Antibody variants against the carrier domain of fumosorinone synthetase

The target was the carrier domain of fumosorinone synthetase from Cordyceps fumosorosea. The site was a largely helical surface centred near the start of the domain.

Target sequence: EKMTIQEGELRLLWERVLPRDAAGSRITPASDFFLRGGNSLLLMKLQAAIRDAMDVRVPTRALYQASTLSGMTRCVLAQR

Starting antibody Fv: VH: QVQLQESGPGLVKPSQTLSLTCSFSGFSLSTEGMSVGWIRQPSGKGLEWLAYIDRSSKTTYNPSLKSRLTISKDTSKNQVSLKITSVTAADTAVYFCARREFSILDYWGQGTLVTVSS VL: DIQMTQSTSSLSASVGDRVTITCRASQRGGYTVAWYQQKPGKAVKLLIYYVEYSFSGVPSRFSGSGSGTDYTLTISSLQQEDFATYFCQQFLRIPVTFGQGTKLEIK

The predicted pose of the binder on its target:
């Protein structure tokens, strides 16, 4: 699945926050933050990273509801 | 369509300040994720990133040149400017401006040559 | 700083050839690698972003791959318009850095 520039930017932030996956599994637009080892603490860290790197304030609830990379990216872009 | 065009003095004497302007169309710096960067290329050599400026006027500079660089913008004119102080022959290069969409330099200008010579 | 090395400065090839251009990062670059095409007097063109994704309007014959420290740009069937200089770039860490370039020449 082709990744957009915007999805790739958010993927960078996911990779900073999520546990390392030594099995080489790559994050795609269909990947889910929670299935990749995310939790409420890491989501809060992600929220802060989005604010710092992308200058967007996204409510935590919105990130929970749009937990795929593609969905979360659309959510982040809509909040701006 | 996205277009960027550099303009500069062509020739600058050593120790003077080099001033460059990037004029662009087809996008606005007010758009989220948009910024503009400057990259230079000495003749027959590689590309060297110089600076970025984003929509909030946050600036990022190449640490090796930071003391001599100032990047600025005029959003209403769709222009970004770069100044390099105290130039030497080492600053002779083709200077490019480019649009940065988040982390990606996706559209570039065609470059302008600046020669530093007595 | 992360250094990007393109060990081949020029490469000769014929139309129709499969061409591979390589780039090595001095530190792990992850997926934050891009490839560019440069022709004299013309705007630099983005070809590939995040190692493997083609930018809008880039012909399908261009592809990218790599991980860790080793990255490649492949042109599957070289066309006349592909004779140019190709640069890799990392954008994981500031300062962002470019390879020295590989000039692709007609044989």
């Amino acid at each position: 699945e082709k990744m957009t520039i915007q999805e790739g930017e958010l993927r960078l932030l996911w990779e900073r926050v999520l546990p390392r996956d030594a099995a080489g599994s790559r994050i795609t637009p269909a990947s889910d933050f929670f299935l990749r080892g995310g939790n409420s603490l890491l989501l809060m860290k992600l929220q802060a990273a989005i604010r710092d790197a992308m200058d967007v304030r996204v409510p935590t609830r919105a990130l929970y509801q749009a937990s795929t990379l593609s969905g979360m990216t659309r959510c982040v872009l809509a909040q701006r | 369509q996205v277009q960027l065009q550099e303009s500069g003095p062509g020739l600058v004497k050593p120790s003077q300040t080099l001033s460059l302007t990037c004029s662009f169309s087809g996008f606005s710096l007010s758009t989220e994720g948009m910024s503009v960067g400057w990259i230079r290329q000495p003749s027959g050599k590689g590309l060297e990133w110089l600076a970025y400026i984003d929509r909030s006027s946050k600036t990022t500079y190449n640490p090796s040149l930071k003391s001599r660089l100032t990047i600025s913008k005029d959003t209403s004119k769709n222009q970004v400017s770069l100044k390099i102080t105290s130039v030497t022959a080492a600053d002779t290069a083709v200077y490019f401006c480019a649009r940065r969409e988040f982390s990606i330099l996706d559209y570039w200008g065609q470059g302008t040559l600046v020669t530093v010579s007595s | 700083d992360i250094q990007m090395t393109q060990s081949t400065s020029s490469l000769s090839a014929s139309v129709g050839d499969r061409v591979t251009i390589t780039c090595r990062a001095s530190q792990r670059g992850g997926y934050t690698v891009a490839w560019y095409q440069q022709k004299p007097g013309k705007a630099v063109k983005l070809l590939i972003y995040y190692v493997e994704y083609s930018f809008s309007g880039v012909p399908s014959r261009f592809s990218g791959s790599g991980s860790g420290t080793d990255y490649t740009l492949t042109i599957s069937s070289l066309q006349q318009e592909d004779f140019a200089t190709y640069f890799c770039q990392q954008f994981l860490r500031i300062p962002v850095t470019f390879g020295q370039g590989t000039k692709l020449e007609i044989k």

All structures and binding effects reported here were predicted by computation, not measured. Numbering runs sequentially along each chain and follows no antibody scheme. Antibody residues are marked heavy or light, and all others belong to the target. Each candidate was made from, and compared with, the best design so far, called the template.

(1) The first candidate carried methionine in place of light Thr32, which lay against target Leu12, and histidine in place of light Tyr49, a framework residue that touched Ile5 and hydrogen-bonded to the Met3 backbone. It was predicted to bind less tightly than the template. No reliable pose emerged to explain why.

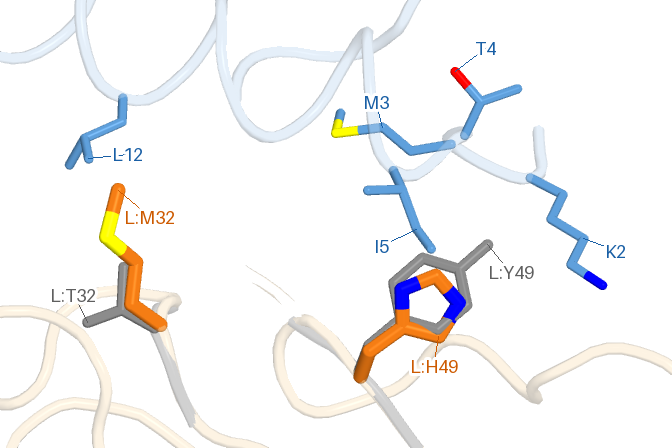
Histidine in place of light Tyr49 and methionine in place of light Thr32, overlaid on the template pose near target Met3, Ile5 and Leu12, with old side chains gray, new ones orange and the target blue. Throughout, dashed lines are the polar contacts of just the one model drawn; the text follows the consensus of the predictions, so the two can differ.

(2) Valine went in place of heavy Ile104 (CDR-H3), which contacted target Ile5, and arginine in place of light Tyr53 (CDR-L2), which rested on Lys2 and Met3. The prediction placed this candidate below the template. Its pose was uncertain, but valine may have covered Ile5 less well, or Lys2 may have repelled the arginine.

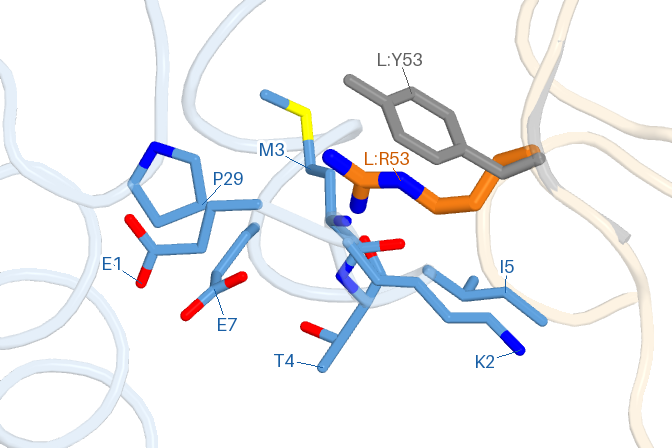
Arginine in place of light Tyr53, overlaid on the template pose near target Lys2 and Met3.

(3) Leucine was put in place of heavy Glu32 (CDR-H1), which formed a salt bridge with target Arg80. With leucine installed, the antibody was modelled as a superior binder and became the template. The leucine packed against Val56, suggesting that a nonpolar contact was worth more here than the charge pair.

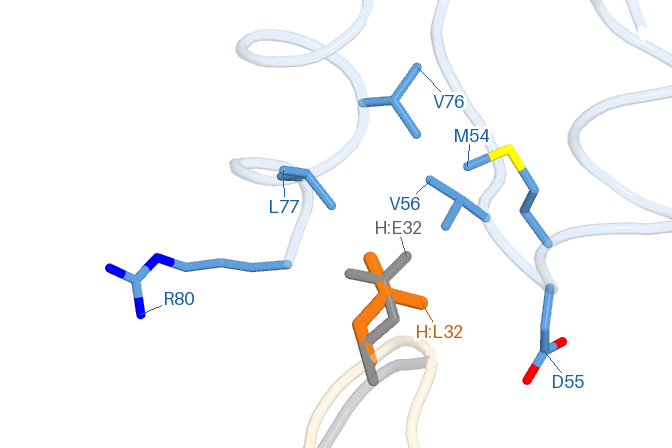
Leucine in place of heavy Glu32, near target Val56, Leu77 and Arg80.

(4) This candidate had valine in place of heavy Asp106 (CDR-H3), which grazed target Ile5, and asparagine in place of light Phe55 (CDR-L2), which packed against it. It outbound the template in the prediction, and both mutations were kept. The valine still only brushed Ile5, and the asparagine made no lasting contact. Elsewhere, heavy Arg55 gained a hydrogen bond to the Asp55 backbone, and light Tyr31 gained packing and a hydrogen bond at Gly8, so the benefit may have been indirect.

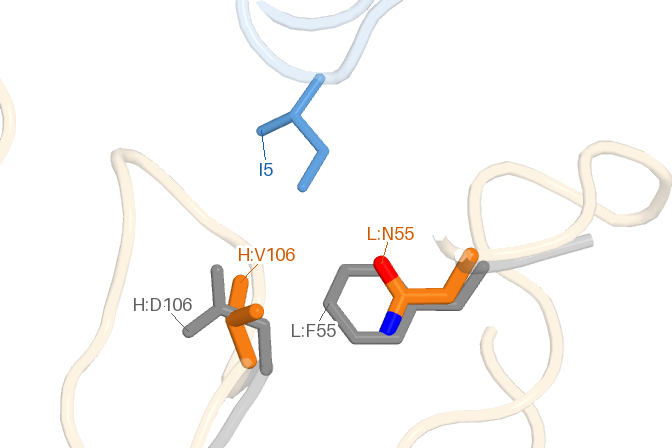
Valine in place of heavy Asp106 and asparagine in place of light Phe55, near target Ile5.

(5) Valine was introduced both in place of heavy Leu32, which touched target Val56 and Leu77, and in place of light Tyr49, which bonded to the Met3 backbone and lay on Thr4 and Ile5. Predicted affinity turned out far lower. Heavy Val32 touched Val56 and Arg80, light Val49 had no stable contact, and light Tyr31 lost its Gly8 contacts and its bond to Leu12. The shorter side chains probably supported the interface poorly, though their effects could not be separated.

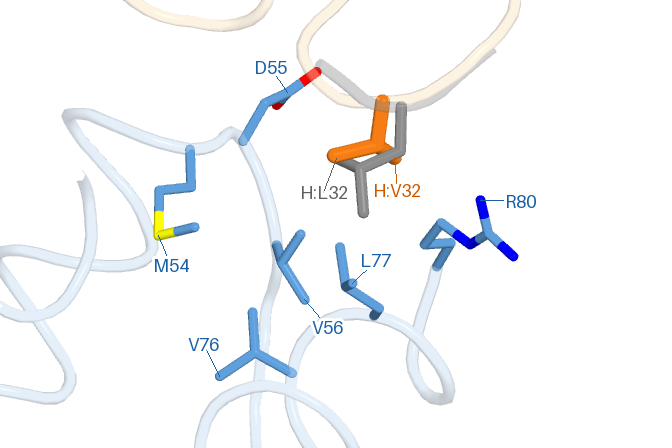
Valine in place of heavy Leu32, near target Val56, Leu77 and Arg80.

(6) Leucine went in place of light Ser54 (CDR-L2), which only skimmed target Lys2. Introducing it gave no appreciable shift in computed binding, and the template stood. The leucine hydrogen-bonded to Lys2 through its own backbone, a contact that presumably needed no particular side chain.

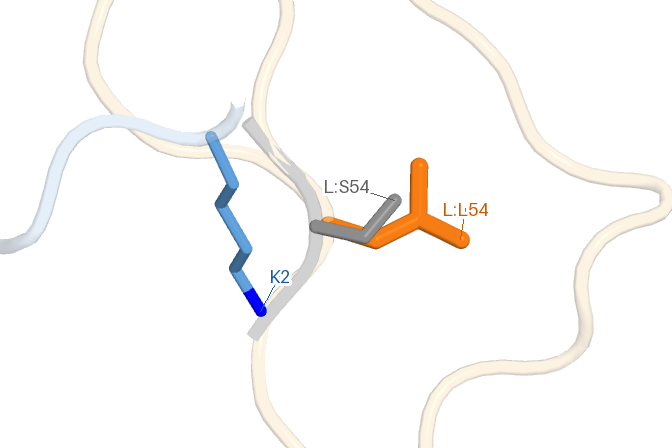
Leucine in place of light Ser54, beside target Lys2.

(7) Asparagine was put in place of heavy Glu101 (CDR-H3), which touched target Ile5 and hydrogen-bonded to Gln6, and phenylalanine in place of light Asn55, which had no persistent contact. The candidate was expected to bind about as well as the template and was not kept. Heavy Asn101 retained only the Ile5 contact, and the phenylalanine found no steady partner. The Gln6 bond may have mattered little, or the mutations may have offset each other.

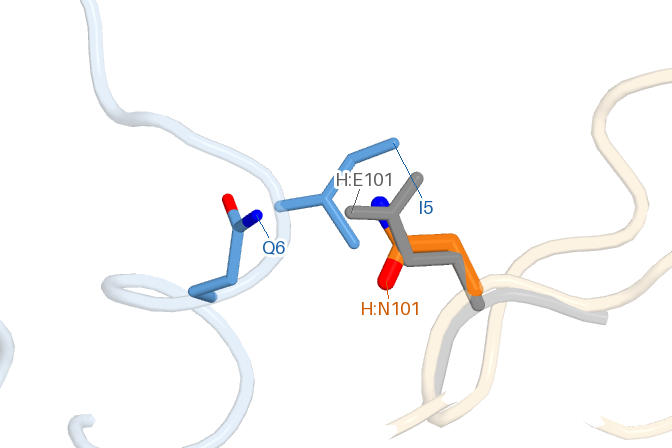
Asparagine in place of heavy Glu101, near target Ile5 and Gln6.

(8) Isoleucine went in place of heavy Phe102 (CDR-H3), which packed against target Gln6, Glu9, Met54 and Leu77. With it came phenylalanine in place of light Tyr50 (CDR-L2), which lay on Ile5 and Gly8 and bonded to the Ile5 and Glu9 backbones. Modelling placed the pair far below the template and gave no dependable pose. Loss of the heavy-chain ring, the light-chain hydroxyl or both was the likely cause.

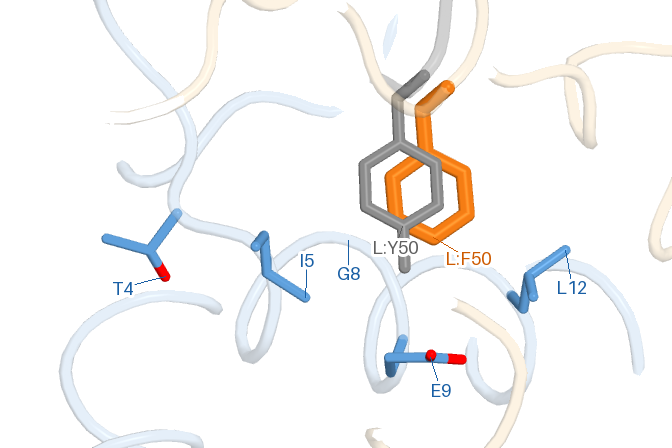
Phenylalanine in place of light Tyr50, near target Ile5, Gly8 and Glu9.

(9) The same contacts were at stake with glutamate in place of heavy Phe102 and leucine in place of light Tyr50. With these installed, the antibody was predicted to be a far inferior binder. It could not be positioned reliably. Losing both rings probably cost packing, and target Glu9 may have repelled the glutamate.

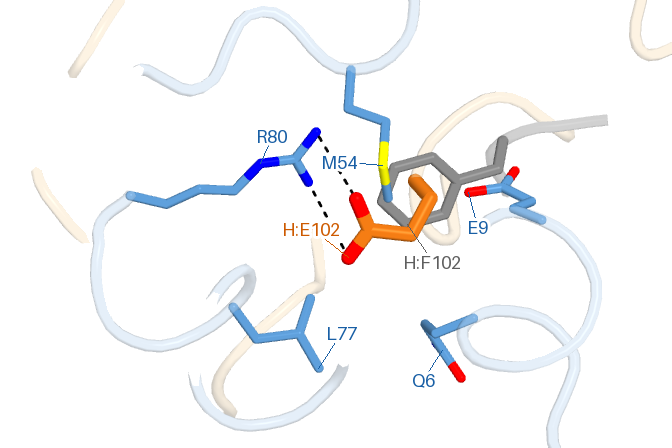
Glutamate in place of heavy Phe102, near target Gln6, Glu9, Met54 and Leu77.

(10) This candidate had phenylalanine in place of heavy Glu101, which contacted target Ile5 and Gln6, and histidine in place of heavy Phe102, which touched Gln6, Glu9, Met54 and Leu77. It greatly underperformed the template in predicted binding. No trustworthy pose was found, but histidine may have been too polar for this patch, or the neighbouring phenylalanine too bulky.

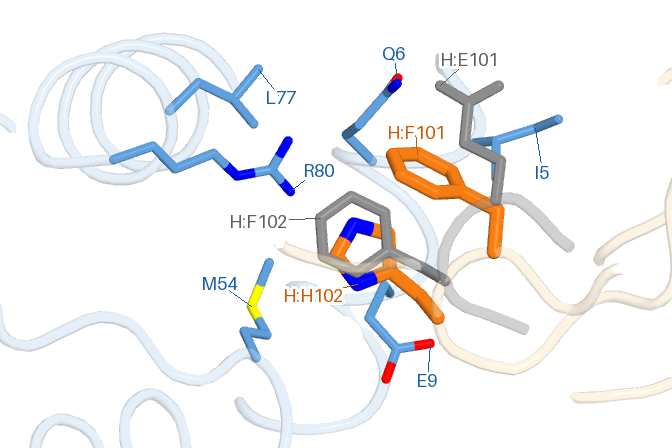
Phenylalanine in place of heavy Glu101 and histidine in place of heavy Phe102, near target Ile5, Gln6, Glu9 and Met54.

(11) Phenylalanine went in place of light Tyr31 (CDR-L1), which lay along target Gly8, Arg11, Leu12 and Glu15 and bonded to the Gly8 and Leu12 backbones. Glutamate went in place of light Tyr50, the partner of Ile5, Gly8 and Glu9. Computed affinity turned out far lower. The pose was unresolved, but losing both tyrosine hydroxyls plausibly loosened the hold on the helix backbone.

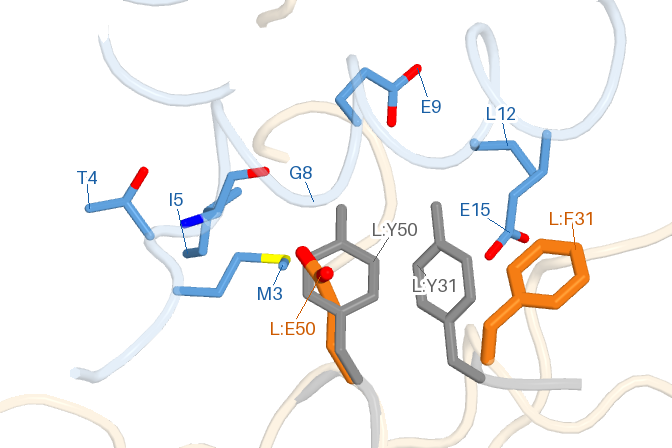
Phenylalanine in place of light Tyr31 and glutamate in place of light Tyr50, overlaid on the template pose near target Ile5, Gly8, Glu9 and Leu12.

(12) Asparagine in place of heavy Glu101, the partner of target Ile5 and Gln6, was now paired with leucine in place of light Gly29 (CDR-L1), which made no regular contact. Introducing them gave an improvement in predicted binding, and this candidate became the template. The asparagine touched only Ile5, and the leucine did not engage the target. Heavy Ser103 gained a hydrogen bond from its backbone to Glu9, and light Tyr53 gained one to Arg26. The loops may have settled differently, but neither mutation was tested alone.

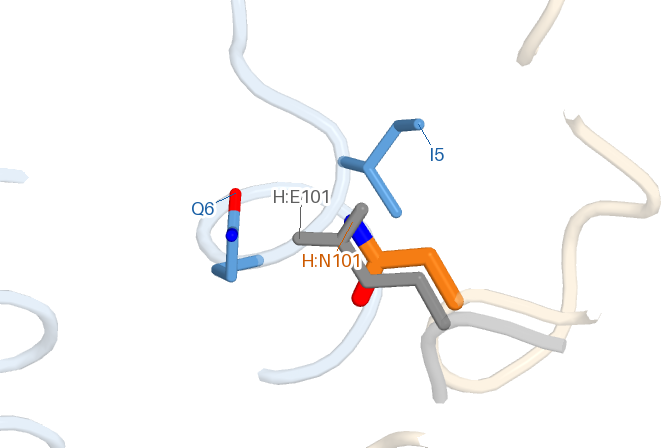
Asparagine in place of heavy Glu101, beside target Ile5 and Gln6.

(13) Lysine was put in place of light Glu52 (CDR-L2), which formed a salt bridge with target Arg26. The candidate was expected to bind far less tightly than the template. The pose changed and the lysine had no stable contact, probably because the charge reversal turned attraction into repulsion.

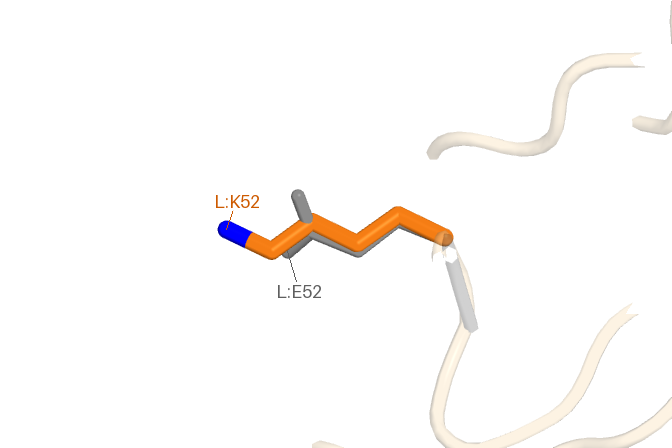
Lysine in place of light Glu52, with the template overlaid on the candidate's pose.

(14) Tyrosine went in place of heavy Phe102, which touched target Gln6, Glu9 and Met54, and arginine in place of light Tyr49, which engaged Met3 and Ile5. The calculation placed this candidate far below the template, without a credible pose. The added hydroxyl may have fitted poorly, or arginine may have failed to reproduce the ring's packing on Ile5.

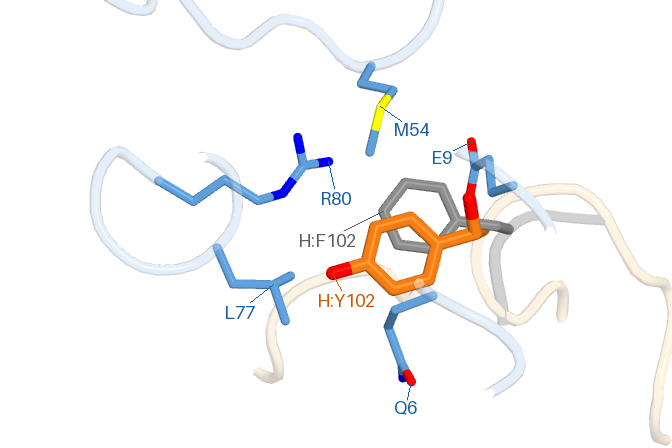
Tyrosine in place of heavy Phe102, near target Gln6, Glu9 and Met54.

(15) Tryptophan was put in place of light Ser54, whose backbone bonded to target Lys2. With it installed, the antibody was modelled as a roughly equivalent binder, and the template stood. The Lys2 bond persisted, again suggesting indifference to the side chain. The two bonds gained in candidate 12 disappeared, so they may not explain that improvement.

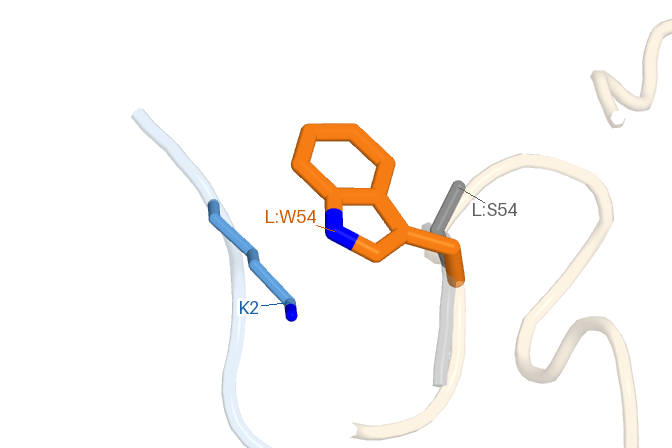
Tryptophan in place of light Ser54, beside target Lys2.

Candidate 12 was the best design overall, carrying heavy Leu32, Asn101 and Val106 and light Leu29 and Asn55. It was predicted to bind far better than the starting antibody, and its interface was modelled with moderate confidence.

Final sequence: VH: QVQLQESGPGLVKPSQTLSLTCSFSGFSLSTLGMSVGWIRQPSGKGLEWLAYIDRSSKTTYNPSLKSRLTISKDTSKNQVSLKITSVTAADTAVYFCARRNFSILVYWGQGTLVTVSS VL: DIQMTQSTSSLSASVGDRVTITCRASQRLGYTVAWYQQKPGKAVKLLIYYVEYSNSGVPSRFSGSGSGTDYTLTISSLQQEDFATYFCQQFLRIPVTFGQGTKLEIK

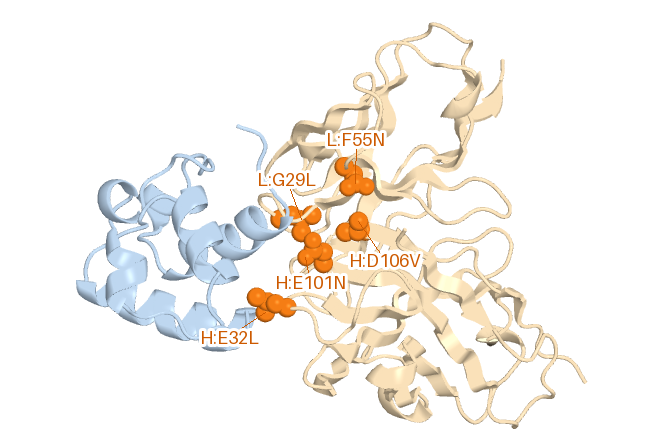
The whole final complex, with the target pale blue, the antibody pale orange and side chains that differ from the start as orange spheres.

The predictions favored an aromatic hold on the target's first helix and the loop before it: tyrosines at light 31, 49 and 50 to pack and hydrogen-bond to the backbone, and phenylalanine at heavy 102 against Gln6, Glu9 and Met54. Heavy Ser103 and Ile104 supported this core at Glu9 and Ile5, and light Thr32 and Tyr53 flanked it. Single mutations gave the clearest preferences: leucine at heavy 32, against Val56 and Leu77, and glutamate at light 52, opposite Arg26. Light 54 tolerated larger side chains, and heavy 101 accepted asparagine. The predictions argued against reversing the charge at light 52 or replacing the core aromatics, even with similar residues, although those aromatics were only ever changed alongside another mutation.